User: How can a small protein hold on to a surface where greasy side chains sit among charged ones? The target is a class A beta-lactamase catalytic domain-containing protein from Geminocystaceae, and the binder is a 93-residue minibinder.

Target: MVKWFRRDFLSILTLASAGTFFTPMISKAINSDDLEAKIFPLFTNLPGKSTMKIKAVSQGNSMDVSLNSDIPLFCGSSFKVFVLTVFLRQMEEGKVNFEEELVINDEMRVLSSPVFGGVSGKTTALIALEAMMMHSDNTATDLIMAYVTPQAVREFIAEIGLANTLIPDSISVMFSYLLGAKNGEDWGWEKINQEMNSPNLPARSIINQEQSSITEGAATPSASSTDFVNFYSRALQGEFFKQEETLTEFKRILRLPAILDKFIPSGAIGYVKGGSIDLQPQYALCLAGGVNFSADTWAYYSFMINWEDSTGKETANISSNFLNSVKASLKIIENAIYNGR

Starting binder: MSFEGLNKEEFKEALKESLREFGERHKSSPAFREENIEKYVEKLMELYEKGNEDKFFEEFAEIFENVEDVEDQIRTIMVVYFAYDFYKFFKER

This is the structural model for those sequences.
Amino acid sequence: MVKWFRRDFLSILTLASAGTFFTPMISKAINSDDLEAKIFPLFTNLPGKSTMKIKAVSQGNSMDVSLNSDIPLFCGSSFKVFVLTVFLRQMEEGKVNFEEELVINDEMRVLSSPVFGGVSGKTTALIALEAMMMHSDNTATDLIMAYVTPQAVREFIAEIGLANTLIPDSISVMFSYLLGAKNGEDWGWEKINQEMNSPNLPARSIINQEQSSITEGAATPSASSTDFVNFYSRALQGEFFKQEETLTEFKRILRLPAILDKFIPSGAIGYVKGGSIDLQPQYALCLAGGVNFSADTWAYYSFMINWEDSTGKETANISSNFLNSVKASLKIIENAIYNGR
Amino acid sequence: MSFEGLNKEEFKEALKESLREFGERHKSSPAFREENIEKYVEKLMELYEKGNEDKFFEEFAEIFENVEDVEDQIRTIMVVYFAYDFYKFFKER
């Protein structure tokens, strides 16, 4: 029912049923103008700025639908997938493992930490990775980032060619910046919490392009939809991992987020890391990941929206419409894949 | 499969299976023992029928009030948030 319930068991049963002599394929030229005509209005009719990209692949054939996909937007927590990937790569190098002890305390504590926010003590890296990816726990994120280093994450992003992807050194540094600190300064939990409750919050943009090197973190996380699709199309096929077991864990963790059930087509296996910010008047949503429709049929996707809402009264409606547009886009792609037979 | 169209018993079984699958990597934890999974599912159904979202975390977490080990507290919190995600899905459907 939830993401786990949609595992291979259902896929195996569906594929074994009668009547189909061939896998869904992109076997005839599907006019990309027809797909664009159906998909682009789903985003251009939304307020603010949206980007999207879907790359679907079946048996070596591909299709691509892209809207503003090279323009970086604030991606929120969606960058945490790079932190996960670097951890898993360091694990294959023997530098870390899932049983590593991490210490939860107020020195490392961060806002928006639904799992770690109320506890102190020791935990494992595996639990922190799961909390980071499943619930977007920011304390877990900063614990893992400190452990693998933000420099190693930036080096990975550069190594794989993601030219329009910038990350902060930590979530705590990002919140410090948004609340008035200099870029790279970390105010720590107590001051961030005090300033967040202040009646006079500074007006700082969530889009910040100050970082341009692998030696310095950006103030805020941003990415293009092209960069997310580039990453996921390679990562979900195991390009960044030497061992099948590592890819299995990568995929397992990316299936944990409950939001998958809101937009992944029924019967497909979805993978996601979402991102958002609600810092009135600035808002953002990001959904990036992959969909496995059948054994050799995938779509890799990124959908991002940044908008302003000075009262906050339209944000729930805009968020709902964006999610519906994401769902509709993936369904249109699924239909194009299967109807092309 | 979505939660839409499931009767109460089908939903309970789907939730149990989801918790078992998540717990595969945490089998030694008391949080994922079968008897505790059944308690979580029964508590979630109780809170769903009451419709008291404002007290969900307080009432659900009372199942785990005496957990002394920090790692087990963290696993308990993850279970509580997992159950809350299901509660929201079920209420929204």

Advisor: It has to cover nonpolar patches without stranding charges. The binder's fourth helix lies across target Val115, Phe116, Ile127 and Met134 and reaches toward Asp261 and Lys262, while its first helix meets target Glu249 and Arg252. All structures and outcomes here are computed predictions, and real binding may differ.

User: What does Leu6Pro + Glu71Leu + Phe82Tyr do to the binder?

Advisor: It is predicted to bind much more weakly. Glu71 and Phe82, in the fourth helix, rest on target Ile127 and Met134 at the start, while loop residue Leu6 has no stable partner. The variant cannot be placed reliably, so contacts offer no explanation. The starting design remains the parent, the best so far, on which each trial builds.

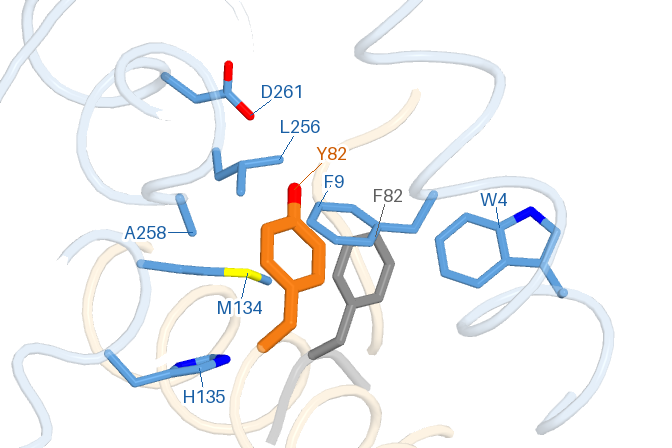
Phe82Tyr near target Met134 and His135, with the old side chain gray, the new one orange and target residues blue. Only one of the repeated predictions is pictured each time, with dashes for its possible hydrogen bonds; only those that persist from model to model count as bonds in the text.

User: And Ser2Asp + Glu71Asn?

Advisor: Predicted affinity is higher, and this becomes the parent. Asn71 stays against target Ile127 and adds a hydrogen bond to Thr123, which may suit a short, neutral amide. Asp2, in the opening loop, only grazes target Ser266. The binder also shifts, pairing its Glu21 with target Arg255, so the credit cannot be assigned.

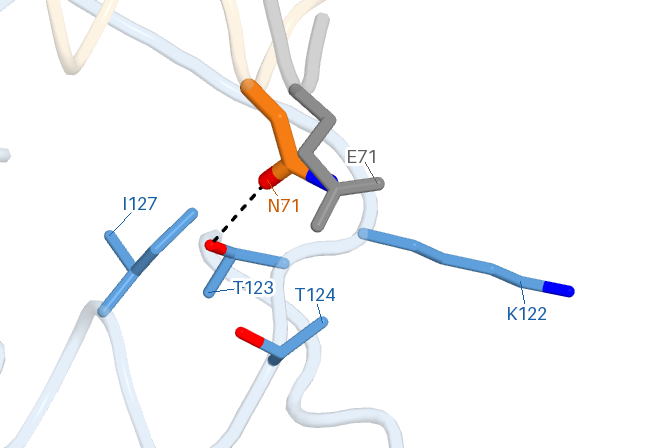
Glu71Asn beside target Thr123 and Ile127.

User: What about His26Lys + Ile74Val?

Advisor: The pair is predicted to weaken binding greatly. Loop residue His26 hydrogen-bonds to target Glu130, which lysine hardly reaches despite its complementary charge. Val74 keeps isoleucine's nonpolar partners, so the lost hydrogen bond may matter more, along with the salt bridges that binder Glu21 and Arg25 lose as the pose moves.

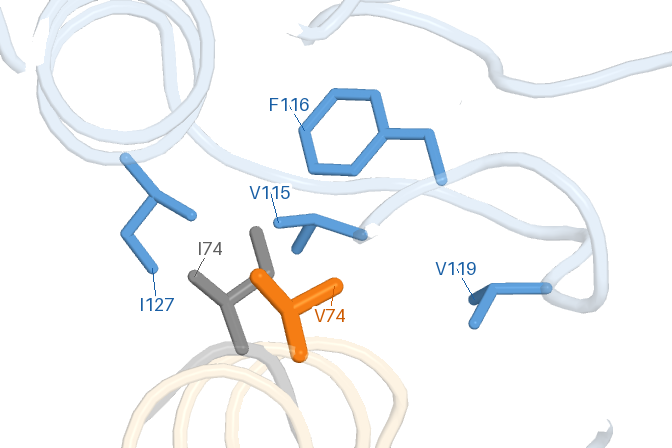
Ile74Val among target Val115, Phe116, Val119 and Ile127, with the old binder laid onto the new pose.

User: How does Arg25Glu + Ile74Val + Ile77Glu fare?

Advisor: Predicted binding is sharply reduced, and no dependable pose emerges. In the parent, first-helix Arg25 pairs with target Glu249 and Ile77 lies on target Val115. Reversing a paired charge and putting a carboxylate on a greasy patch are both plausible costs.

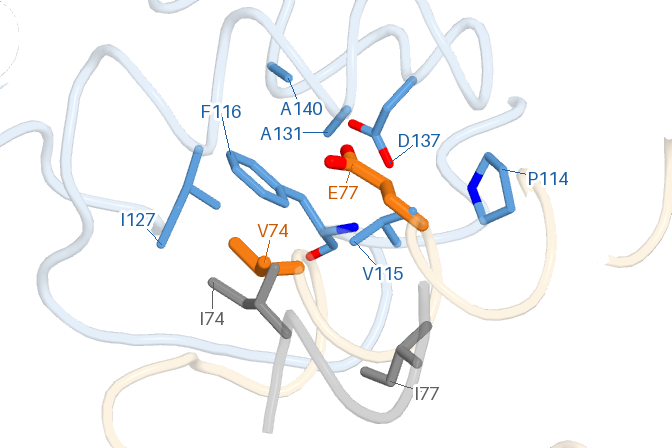
Ile74Val and Ile77Glu near target Val115 and Phe116, with the variant laid onto the parent's pose.

User: And Glu21Arg + Asn71Tyr?

Advisor: Predicted affinity is far lower. In the first helix, Arg21 replaces a salt bridge to target Arg255 with like charges side by side. Tyr71 hydrogen-bonds to target Glu101 but gives up asparagine's bond to Thr123 and its contact with Ile127. The binder shifts, perhaps to accommodate the ring.

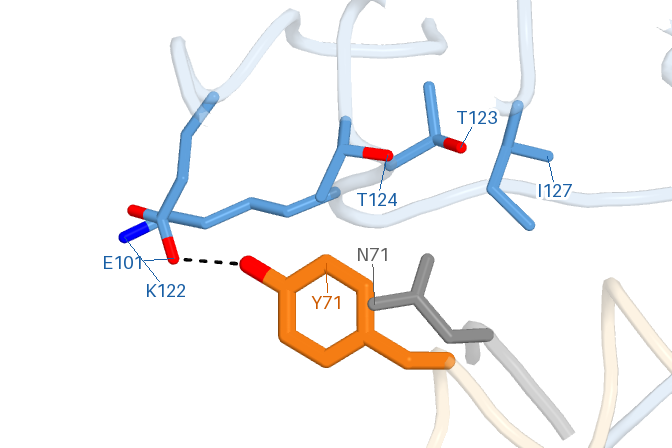
Asn71Tyr near target Glu101, Thr123 and Ile127.

User: What happens with Phe86Gln + Phe90Met?

Advisor: This is predicted to impair binding. Late in the fourth helix, position 86 trades nonpolar contact with target Leu260 for a hydrogen bond to Asp261, while position 90 has no regular partner either way. The altered pose costs binder Glu21 and Arg25 their salt bridges, which may outweigh the contacts gained.

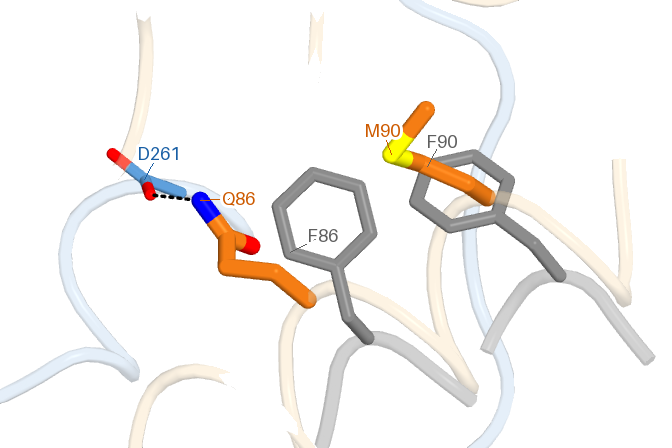
Phe86Gln and Phe90Met with target Asp261, the old binder laid onto the new pose.

User: And Asp2Glu + Glu21Arg + Phe86Leu?

Advisor: The variant is predicted to bind more weakly. Arg21 finds a salt bridge to target Asp261 but still sits near Arg255. Leu86 leaves target Leu260 and just brushes Ile259, and Glu2 loses touch with Ser266. Both trials with Arg21 lose ground, consistent with repulsion, though neither isolates it.

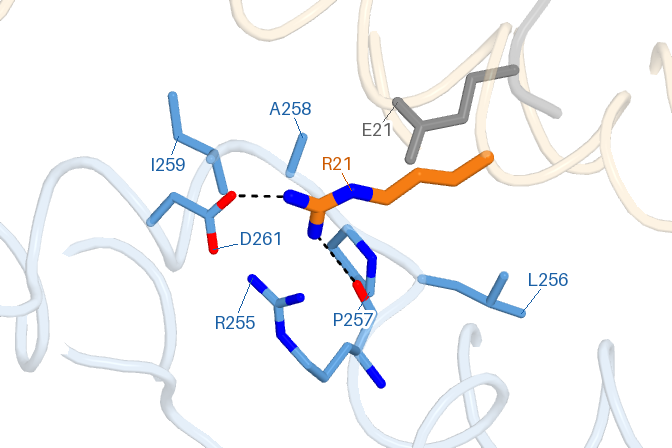
Glu21Arg near target Arg255 and Asp261.

User: What does Arg75Leu + Phe82Tyr do?

Advisor: It is predicted to strengthen binding greatly and becomes the parent. In the fourth helix, Arg75 scarcely meets target Ile127, whereas leucine settles against it, a natural nonpolar match. Tyr82 keeps target Met134 but leaves Ile259 and Leu260. Tyr82 also appears in the first trial, so it is evidently tolerable in this setting, although its own contribution is unknown.

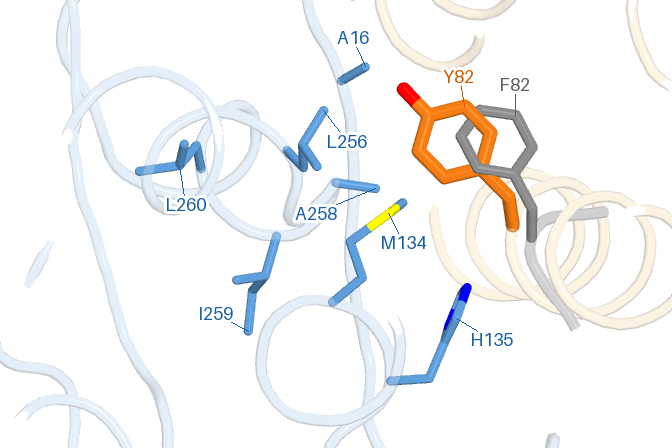
Phe82Tyr near target Met134, Ile259 and Leu260.

User: How about Ile74Ala + Tyr81Leu?

Advisor: Predicted binding is essentially unchanged, so the parent stays. Ala74 retains target Phe116 but loses Val119 and Ile127. Leu81, further along the helix, gives up a hydrogen bond to the backbone of target Phe5, keeps Pro114 and adds His135. The pose shifts and binder Asn71 bonds to the backbone of target Thr124, so gains may offset losses.

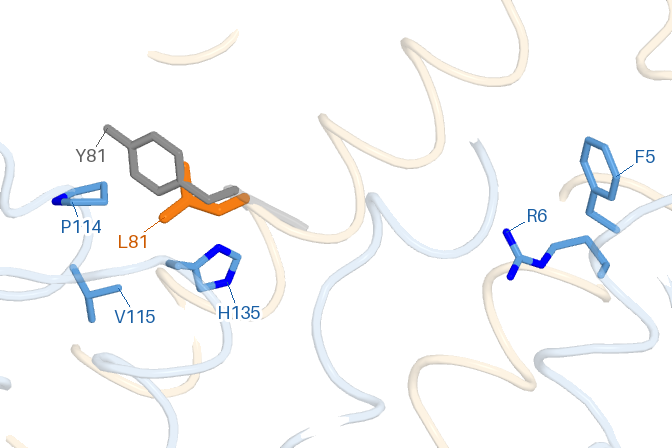
Tyr81Leu near target Phe5, Pro114 and His135.

User: And Phe86Ile + Phe89Ile?

Advisor: The pair is predicted to improve binding and is carried forward. Phe86 has no consistent contact in this parent, while Ile86 rests on target Ala258. Ile89 keeps phenylalanine's contact with target Lys262. Compact branched side chains may fit better here, and the binder's opening loop gains hydrogen bonds to target Asp261 and Gly267, though its Glu21 salt bridge disappears.

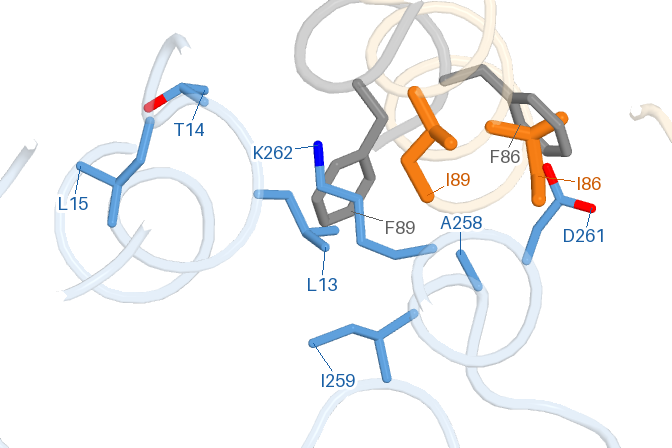
Phe86Ile and Phe89Ile near target Ala258 and Lys262.

User: What about Glu4Lys + Arg25Ser + Phe57Leu?

Advisor: Predicted affinity is lower. Ser25 hydrogen-bonds to target Arg252 but lacks arginine's salt bridge to Glu249 and its contact with Leu126, a likely cost. Loop position 4 stays peripheral, and third-helix position 57 loses a faint contact with target Arg6.

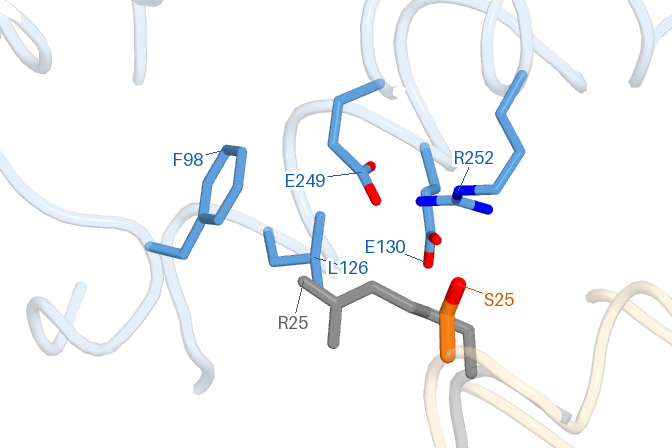
Arg25Ser near target Leu126, Glu249 and Arg252.

User: And Gln73Pro + Arg93Tyr?

Advisor: These substitutions are predicted to impair binding severely. Terminal Arg93 makes a salt bridge and a backbone hydrogen bond with target Asp261, whereas tyrosine only skims Thr14. Position 73 makes little contact either way, but proline may distort the fourth helix, and nearby binder Asn71 loses its bond to target Thr123.

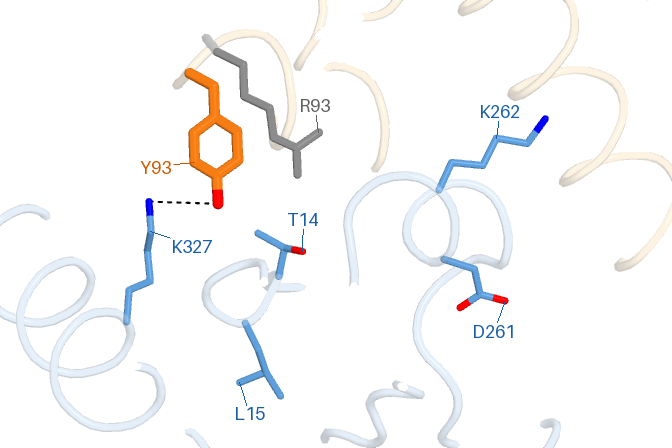
Arg93Tyr near target Thr14 and Asp261.

User: What comes of Glu4Lys + Leu75Glu?

Advisor: Predicted binding is greatly reduced. Lys4 again stays at the margin. Glu75 lies on target Ile127 as leucine does, but burying a carboxylate there probably costs hydration with no compensating partner. Binder Asn71 also loses its packing against target Thr123 and Ile127.

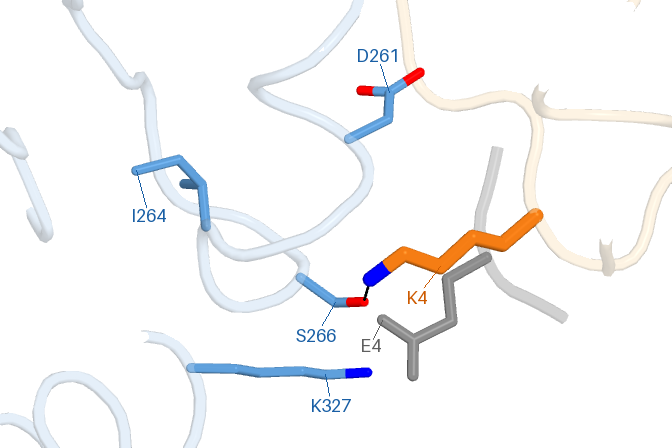
Glu4Lys near target Asp261 and Ser266.

User: And Arg25Asp + Ile89Asp?

Advisor: The result is predicted to bind more weakly. Asp25 pairs with target Arg252 but sits near Glu249, arginine's former partner. Asp89 still touches target Lys262 but approaches Asp261, and binder Glu92 loses its salt bridge to that lysine. Each new acid has an acidic neighbor, which may explain the decline.

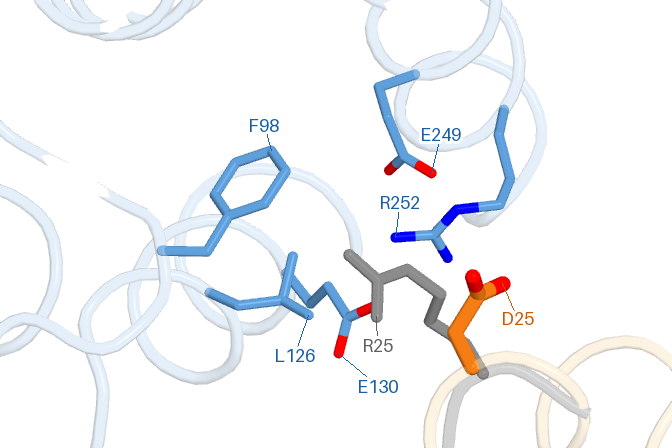
Arg25Asp near target Glu249 and Arg252.

User: How does Met1Ser + Met78Phe fare?

Advisor: It is predicted to weaken binding. In mid-helix, Met78 nestles among target Val115, Glu130, Ala131, Met134 and His135. Phenylalanine loses Met134 and a backbone hydrogen bond to His135, perhaps because a rigid ring adapts less well. Ser1 gains bonds to target Asp261 and Ser266, but binder Asp2 loses its own to Ser266.

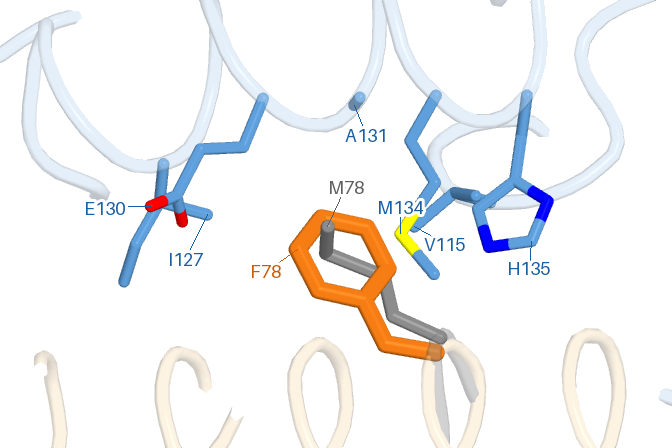
Met78Phe near target Val115, Met134 and His135.

User: And Ile74Leu + Tyr81Leu + Tyr84Glu?

Advisor: This variant is predicted to bind more tightly and becomes the parent. Leu74 keeps isoleucine's partners and also reaches target Ile104 and Val115, suggesting a fuller fit. Leu81 stays on target Pro114, and position 84 has no lasting contact before or after. None of these substitutions is isolated.

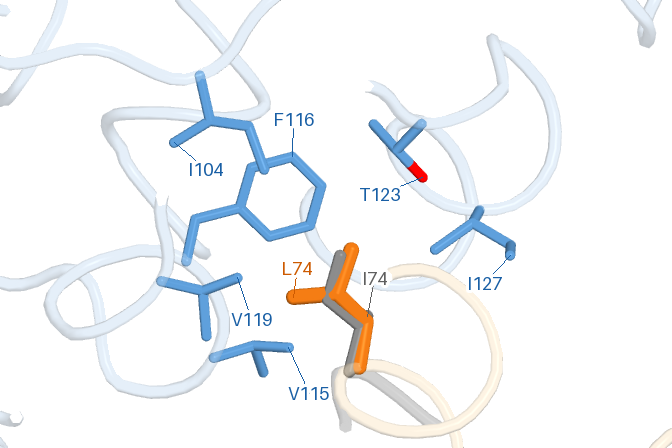
Ile74Leu among target Ile104, Val115, Phe116 and Ile127.

User: Which design is best overall, and what does this target want?

Advisor: That last parent is best, with a confidently modelled interface and far higher predicted affinity than the start. It carries Ser2Asp + Glu71Asn + Ile74Leu + Arg75Leu + Tyr81Leu + Phe82Tyr + Tyr84Glu + Phe86Ile + Phe89Ile.

Final binder: MDFEGLNKEEFKEALKESLREFGERHKSSPAFREENIEKYVEKLMELYEKGNEDKFFEEFAEIFENVEDVNDQLLTIMVVLYAEDIYKIFKER

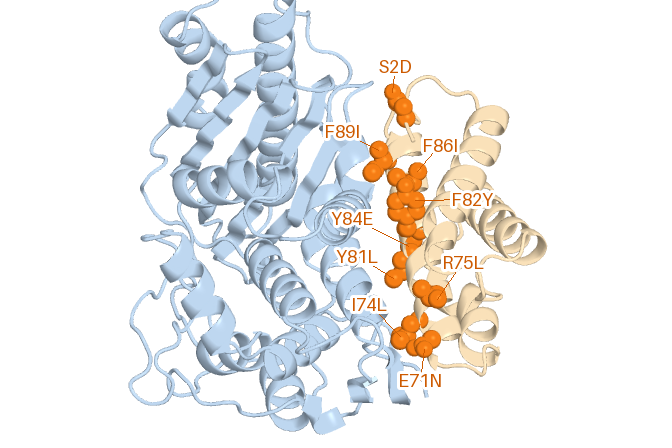
The final complex, with the target pale blue, the binder pale orange and side chains that differ from the start as orange spheres.

Substitutions come in groups, so preferences at single positions are inferences. The predictions favor a largely nonpolar fourth helix: Leu75 on target Ile127, flexible Met78 beside target Met134, and Ile86 and Ile89 by target Ala258 and Lys262. Leu74 fills the patch around target Phe116, although alanine is tolerated alongside Leu81.

Around this core they favor polar partners: binder Asn71 for target Thr123, His26 for target Glu130, Arg25 for target Glu249 and Arg93 for target Asp261. They disfavor acids at binder positions 25, 75, 77 and 89, arginine at 21, aromatic rings at 71 and 78, and proline within the fourth helix.